# Nanobody substitutions at the surface of a DUF433 protein

The target is a DUF433 domain-containing protein from Cyanophyceae.

Target sequence, possibly a single domain of the protein: MAWSLPQLRDSVLGDRPVITGTRVSVQRVAAWYKMGLNAEAIVERMGNLNLAQVYAALTYYHANRAEIEGYLSN

Starting nanobody, numbered sequentially rather than by an antibody scheme: EVQLVESGGGLVQPGGSLRLSCAASDYISSFHAMGWYRQAPGKGREFVAAIKSNGNTHYADSVKGRFTISRDNSKNTVYLQMNSLRAEDTAVYYCAAIRGRRVITFYWGQGTQVTVSS

Computed backbone of the complex, before any changes:
Amino acid sequence: MAWSLPQLRDSVLGDRPVITGTRVSVQRVAAWYKMGLNAEAIVERMGNLNLAQVYAALTYYHANRAEIEGYLSN
Amino acid sequence: EVQLVESGGGLVQPGGSLRLSCAASDYISSFHAMGWYRQAPGKGREFVAAIKSNGNTHYADSVKGRFTISRDNSKNTVYLQMNSLRAEDTAVYYCAAIRGRRVITFYWGQGTQVTVSS
Repeated sequence: MAWSLPQLRDSVLGDRPVITGTRVSVQRVAAWYKMGLNAEAIVERMGNLNLAQVYAALTYYHANRAEIEGYLSN
Repeated sequence: EVQLVESGGGLVQPGGSLRLSCAASDYISSFHAMGWYRQAPGKGREFVAAIKSNGNTHYADSVKGRFTISRDNSKNTVYLQMNSLRAEDTAVYYCAAIRGRRVITFYWGQGTQVTVSS
């Protein structure tokens, strides 16, 4: 069974970027995006984020691709 | 309160060029990154380009080689130079910015219309 990438990272490192007002990490949103979901689909999937919060995470991802991809590969 | 105001949109022929501007009400050096999204009729907003405070740039594959993002700290403005415009570039273009590294705050403007039509 595959484990969630945020669960592997969130409990240990604490310094990873999160969306303001949530406990949702940028890397968790980026993982869905890389699977092919657009921002609207991510909002529907996660249920507790609005579009602005998703775009915040995606903007960080696009501007810091190597950083976030590093978290996802570990 | 942070305000982002886009300008420079308009009607242009295929193959033409436009330069969009995004003026910020705060020092743009204080943002982690700024960039552009666009929303075509009936679609969601899609990433176009971003520039980090250190000058690094990132582009969507659909615009690489045609669009250039840049910034001018003295004018508190980010630019999107759009060349070789195509009908599929027709959209409302939104300036966006993020602040912070551990806790991310997001800002965006009201948009400027770009229409590519013969």

Every structure, gain, loss and neutral effect described here is a computational estimate, not a measurement.

## CDR3 and its neighbours on the target helix

With R101W and F106Y in CDR3, the predicted complex is much less stable than that of the parent sequence, initially the starting nanobody. In the parent, binder F106 lies against the target's helical Y55, A56 and T59, while binder R101 only grazes target P17 and Y60. The new design has no reliable pose, and either substitution could be responsible.

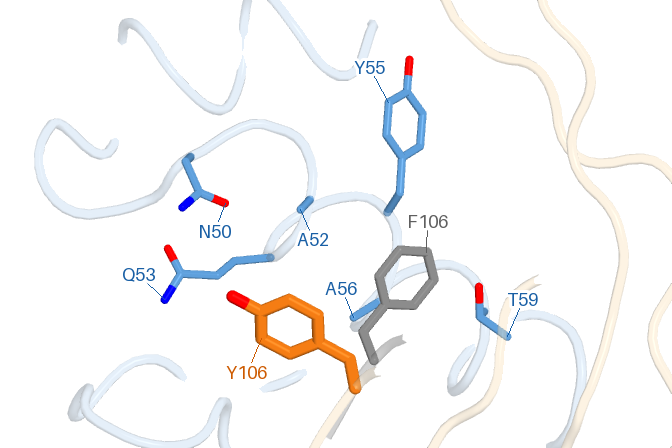
Binder F106Y near target Y55, A56 and T59, with the old side chain gray, the new one orange and target residues blue. Here and below, any dashes link polar atoms that lie close in one sampled model; a bond that most other predictions lack is treated as absent in the text.

F106E against the parent sequence gives the parent a large advantage in predicted binding. No dependable pose emerges. Glutamate replaces the ring with a charge that is costly to bury, so the patch at target Y55, A56 and T59 probably needs a nonpolar partner.

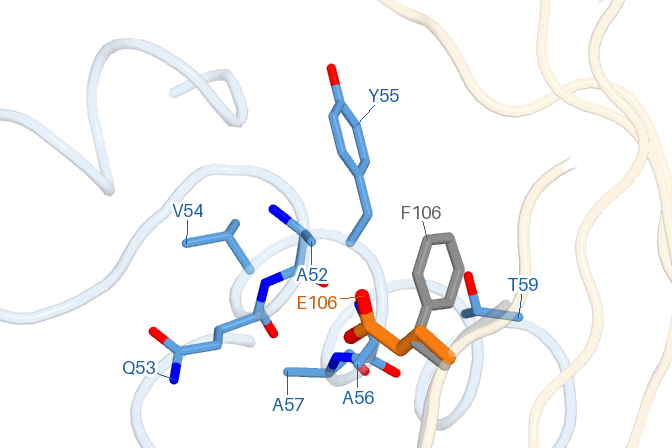
Binder F106E, laid onto the earlier pose, near target Y55, A56 and T59.

After A33W in CDR1, predicted affinity is far lower. Binder A33 makes only marginal contact with target A63, and the tryptophan design cannot be placed with confidence. A slight contact need not mean spare room: the indole may simply be too big.

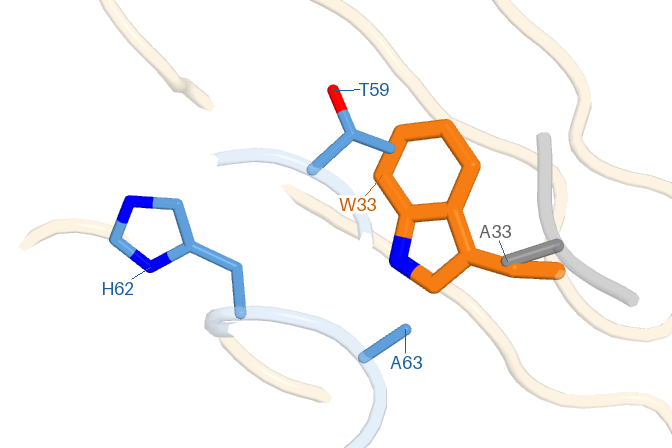
Binder A33W near target T59, H62 and A63.

Making R102G and F106Q together would probably compromise binding. Glycine removes binder R102's salt bridge to target D15 and may loosen the loop, while glutamine puts a polar amide at the F106 patch. The pose is uncertain, and the two effects cannot be separated.

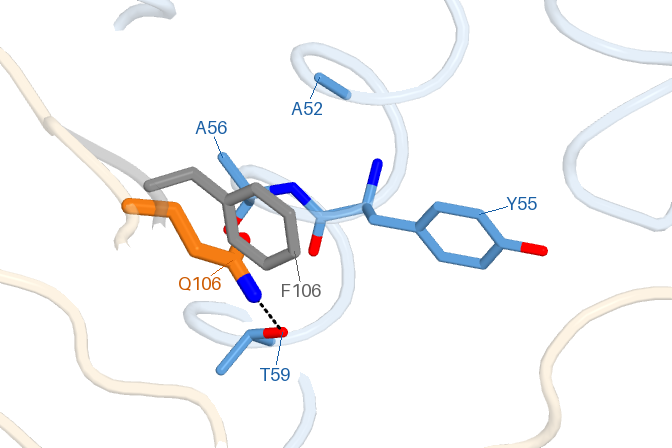
Binder F106Q near target A52, Y55, A56 and T59.

Carrying A50N in CDR2 and R101T in CDR3, the modelled complex appears less stable than the parent's. Both original residues hardly reach the target, binder A50 at target A63 and binder R101 at target P17 and Y60. No clear pose results, and these faint contacts do not explain the loss.

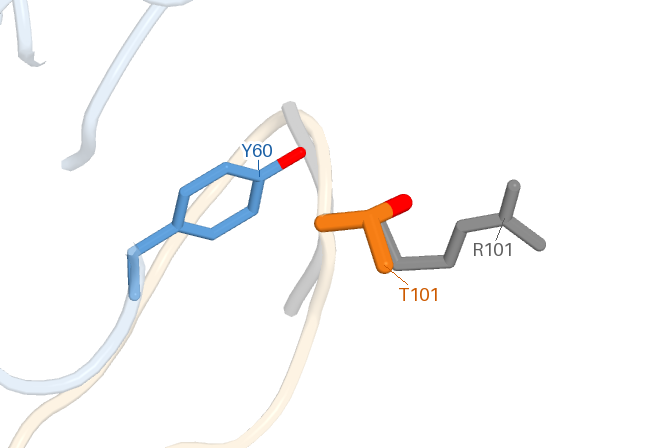
Binder R101T near target Y60.

Between H32F with K52T and the parent sequence, predicted binding favors the parent. Binder H32 in CDR1 and K52 in CDR2 both hydrogen-bond to target N64, just past the helix. Phenylalanine cannot make that bond and threonine may be too short, which could explain why this design finds no settled pose.

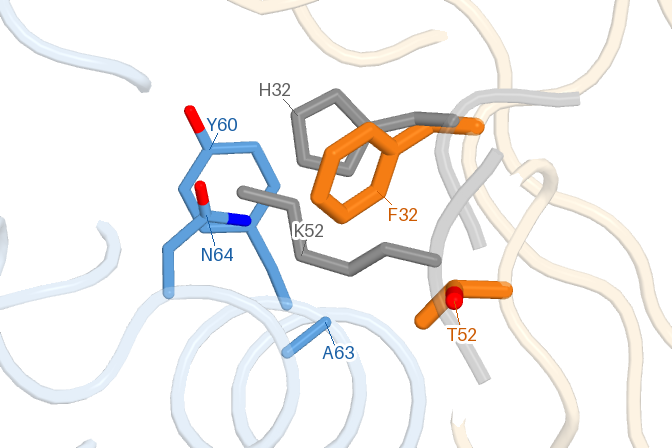
Binder H32F and K52T near target Y60, A63 and N64.

## CDR3 and the target's N-terminal segment

After R102Q, predicted affinity is about the same, and the parent sequence is kept. Glutamine still touches target D15 but loses the salt bridge, along with hydrogen bonds to the backbone of target G14 and V18. Binder R101 meanwhile settles against target Y60. The charge at position 102 therefore seems dispensable here.

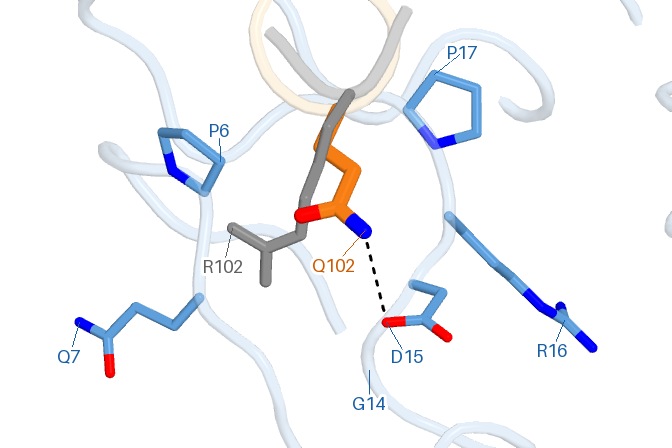
Binder R102Q near target G14, D15, R16 and P17.

Introducing V103L and I104M would probably improve binding, and this design becomes the parent sequence. Binder L103 has less contact with target T20 than valine had. Binder M104 keeps a backbone hydrogen bond to T20 and stays against target Y60, but gives up target P17 and V18. Elsewhere, binder K52 moves against target N64 and binder R102 draws away from target D15. Flexible methionine may fit better beside Y60, though the contacts do not clearly explain the gain.

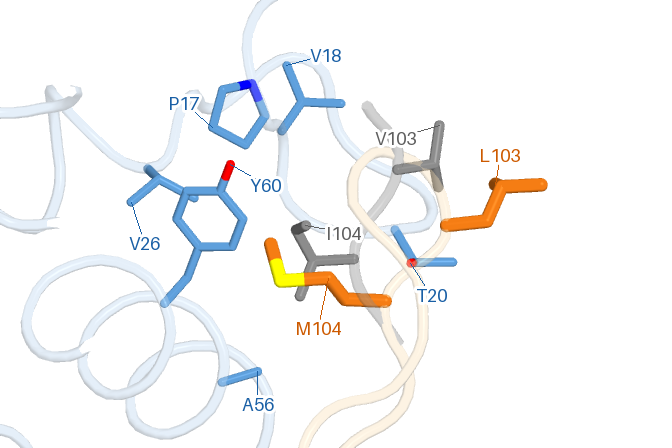
Binder V103L and I104M near target P17, V18, T20 and Y60.

With H32V and R101L, the complex is predicted to be much less stable than the new parent's. In that parent, binder R101 is well engaged, forming a salt bridge with target E67 and hydrogen bonds with target Y60, Y71 and the D15 backbone. Leucine cannot supply these side-chain bonds, nor can valine replace binder H32's bond to target N64. No trustworthy pose remains.

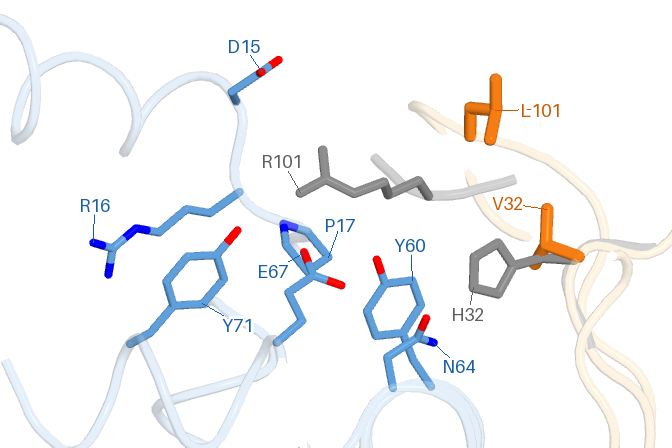
Binder H32V and R101L, laid onto the earlier pose, near target D15, Y60, N64, E67 and Y71.

Comparing H32F plus R102K with the parent sequence, predicted binding strongly favors the parent. Binder F32 touches target Y60 and N64 but loses the N64 hydrogen bond. Binder K102 keeps a bond to the target G14 backbone and trades one with target R16 for one with V18. Since position 102 tolerated glutamine, the histidine is the likelier loss.

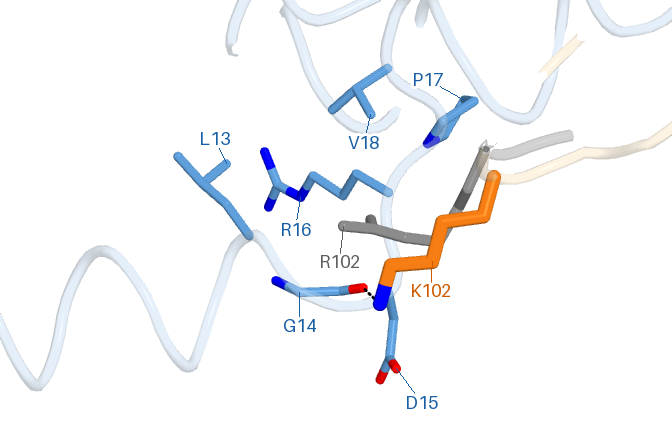
Binder R102K near target G14, R16 and V18.

After H58Y in CDR2 and M104L in CDR3, computed affinity is lower. Binder Y58 retains histidine's contacts with target A63 but loses target H62. Binder L104 keeps methionine's contacts and adds a backbone bond with target V18, while binder K52 loses its close fit against target N64. An added hydrogen bond does not guarantee a better design.

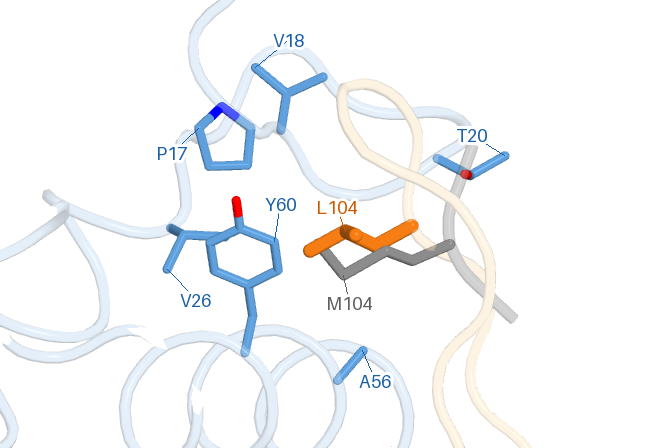
Binder M104L near target V18, T20 and Y60.

F106Y alone would probably compromise binding severely. Binder F106 rests against target Y55 and A56 in the parent sequence, whereas the tyrosine design has no convincing pose. The only addition is a hydroxyl, which suggests that the site lacks either room or a partner for it.

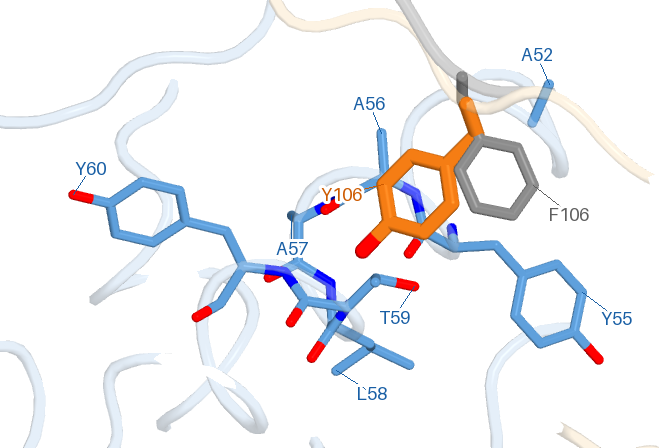
Binder F106Y, laid onto the earlier pose, near target Y55, A56 and T59.

Carrying I98L and R102K in CDR3, the modelled complex appears more stable, and this design becomes the parent sequence. Binder L98 adds target A56 to isoleucine's contacts with T59 and Y60. Binder K102 exchanges bonds to the target G14 and R16 backbone for a salt bridge with D15, and binder H58 gains a bond to the target H62 backbone. Better nonpolar packing and charge pairing may both contribute.

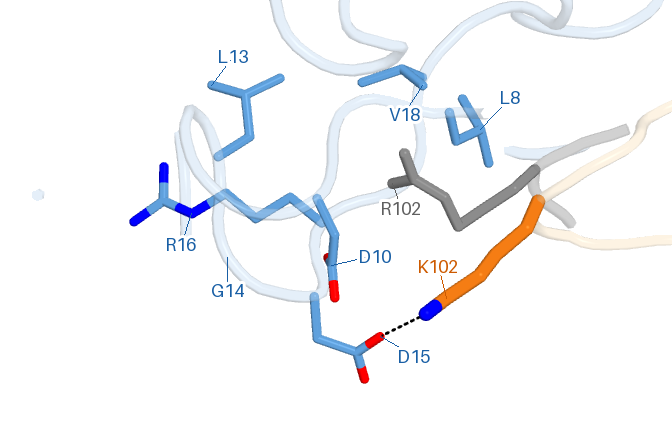
Binder R102K near target G14, D15 and R16.

## CDR1, CDR2 and the region around target N64

Setting H32M with R101W against the parent sequence gives the parent a wide predicted advantage. Binder M32 stays beside target Y60 but loses the N64 hydrogen bond. Binder W101 makes no lasting contact, where arginine formed salt bridges with target D15 and E67, and binder K102's salt bridge also disappears. Hydrophobic side chains seem poor replacements for this polar network.

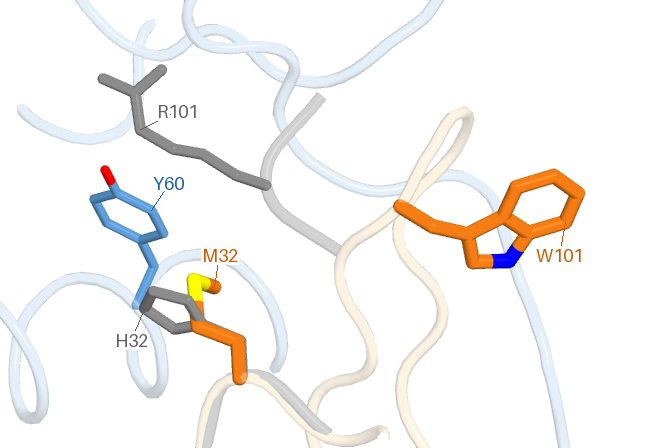
Binder H32M and R101W near target Y60, with the old binder laid onto the new pose.

After K52H, predicted affinity is far higher, and the substitution is carried forward. Like lysine, binder H52 touches target A63 and hydrogen-bonds to N64, but the pose shifts. Binder A50 now meets target H62 and A63, and framework Y37 bonds to the target T59 backbone. Binder H58 loses its contact with A63 and its bond to the H62 backbone. The shorter, stiffer histidine may let the nanobody sit more snugly while preserving the N64 bond.

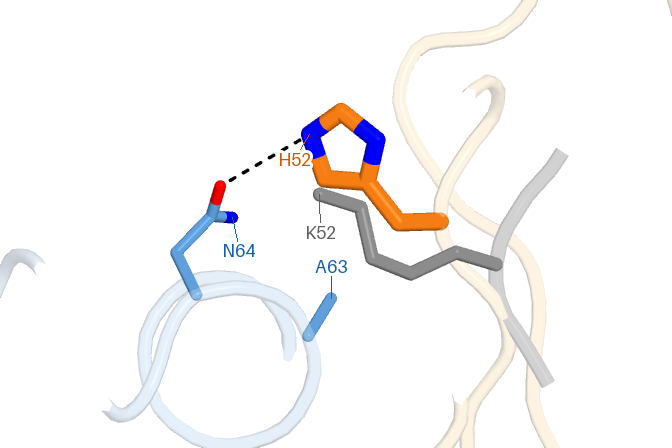
Binder K52H near target A63 and N64.

Adding H32T and A50I would probably weaken binding greatly, so the parent sequence stands. Binder T32 has no steady contact, losing histidine's hold on target Y60 and N64. Binder I50 touches target H62 and A63, just as alanine does. Farther away, binder L98 loses target L8, and binder T105 loses target L5 and Q7. The missing histidine, the extra bulk or both may unsettle the interface.

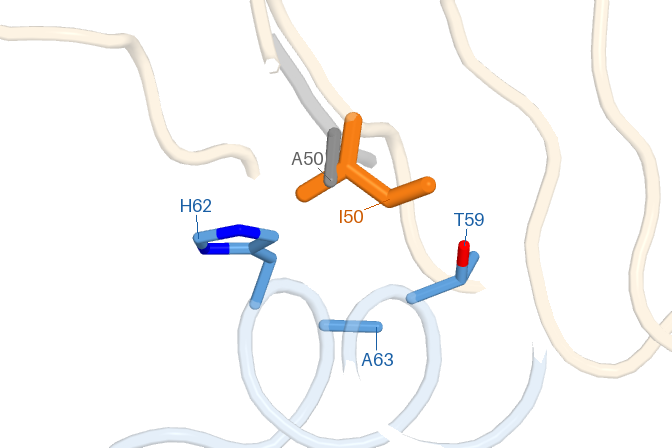
Binder A50I near target T59, H62 and A63.

## The interface as a whole

The best design carries K52H, I98L, R102K, V103L and I104M. It is predicted to bind far better than the start, with a confidently modelled interface.

Its sequence: EVQLVESGGGLVQPGGSLRLSCAASDYISSFHAMGWYRQAPGKGREFVAAIHSNGNTHYADSVKGRFTISRDNSKNTVYLQMNSLRAEDTAVYYCAALRGRKLMTFYWGQGTQVTVSS

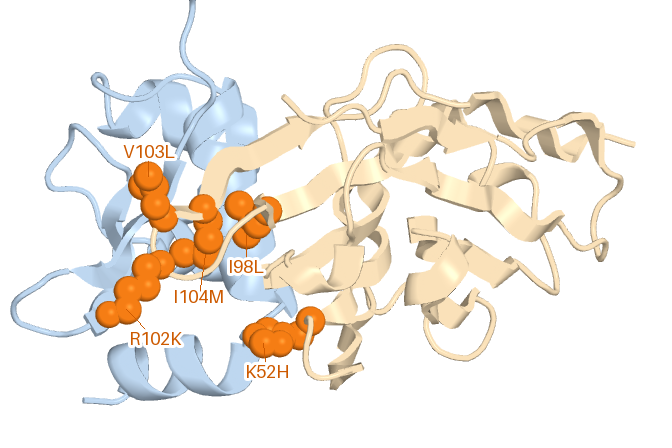
The whole final complex, with the target pale blue, the binder pale orange and side chains that differ from the start as orange spheres.

The predictions favor nonpolar coverage of the target helix. Binder F106 covers target Y55, A56 and T59, while binder L98 and M104 meet target L8 and Y60. From the framework, binder Y37, R45 and W108 surround target Y55, and binder F47 meets target H62. Position 106 appears to need phenylalanine, as both glutamate and tyrosine fare badly on their own.

At target N64, the predictions favor hydrogen-bonding histidines at binder positions 32 and 52. Every design replacing H32 fares worse, although each also carries a second substitution. Nearby, they favor keeping alanine at binder position 33 and, less certainly, at 50.

In the final pose, CDR3 runs along the target's N-terminal segment, with binder K102, M104 and F106 pairing backbone to backbone with target D10, L8 and P6. Position 102 seems comparatively tolerant. Binder R101 is not among the final contacts, yet every paired substitution removing it fares worse, so the predictions favor keeping it. They argue against polar groups at 106, bulk at 33 and giving up either hydrogen bond to target N64.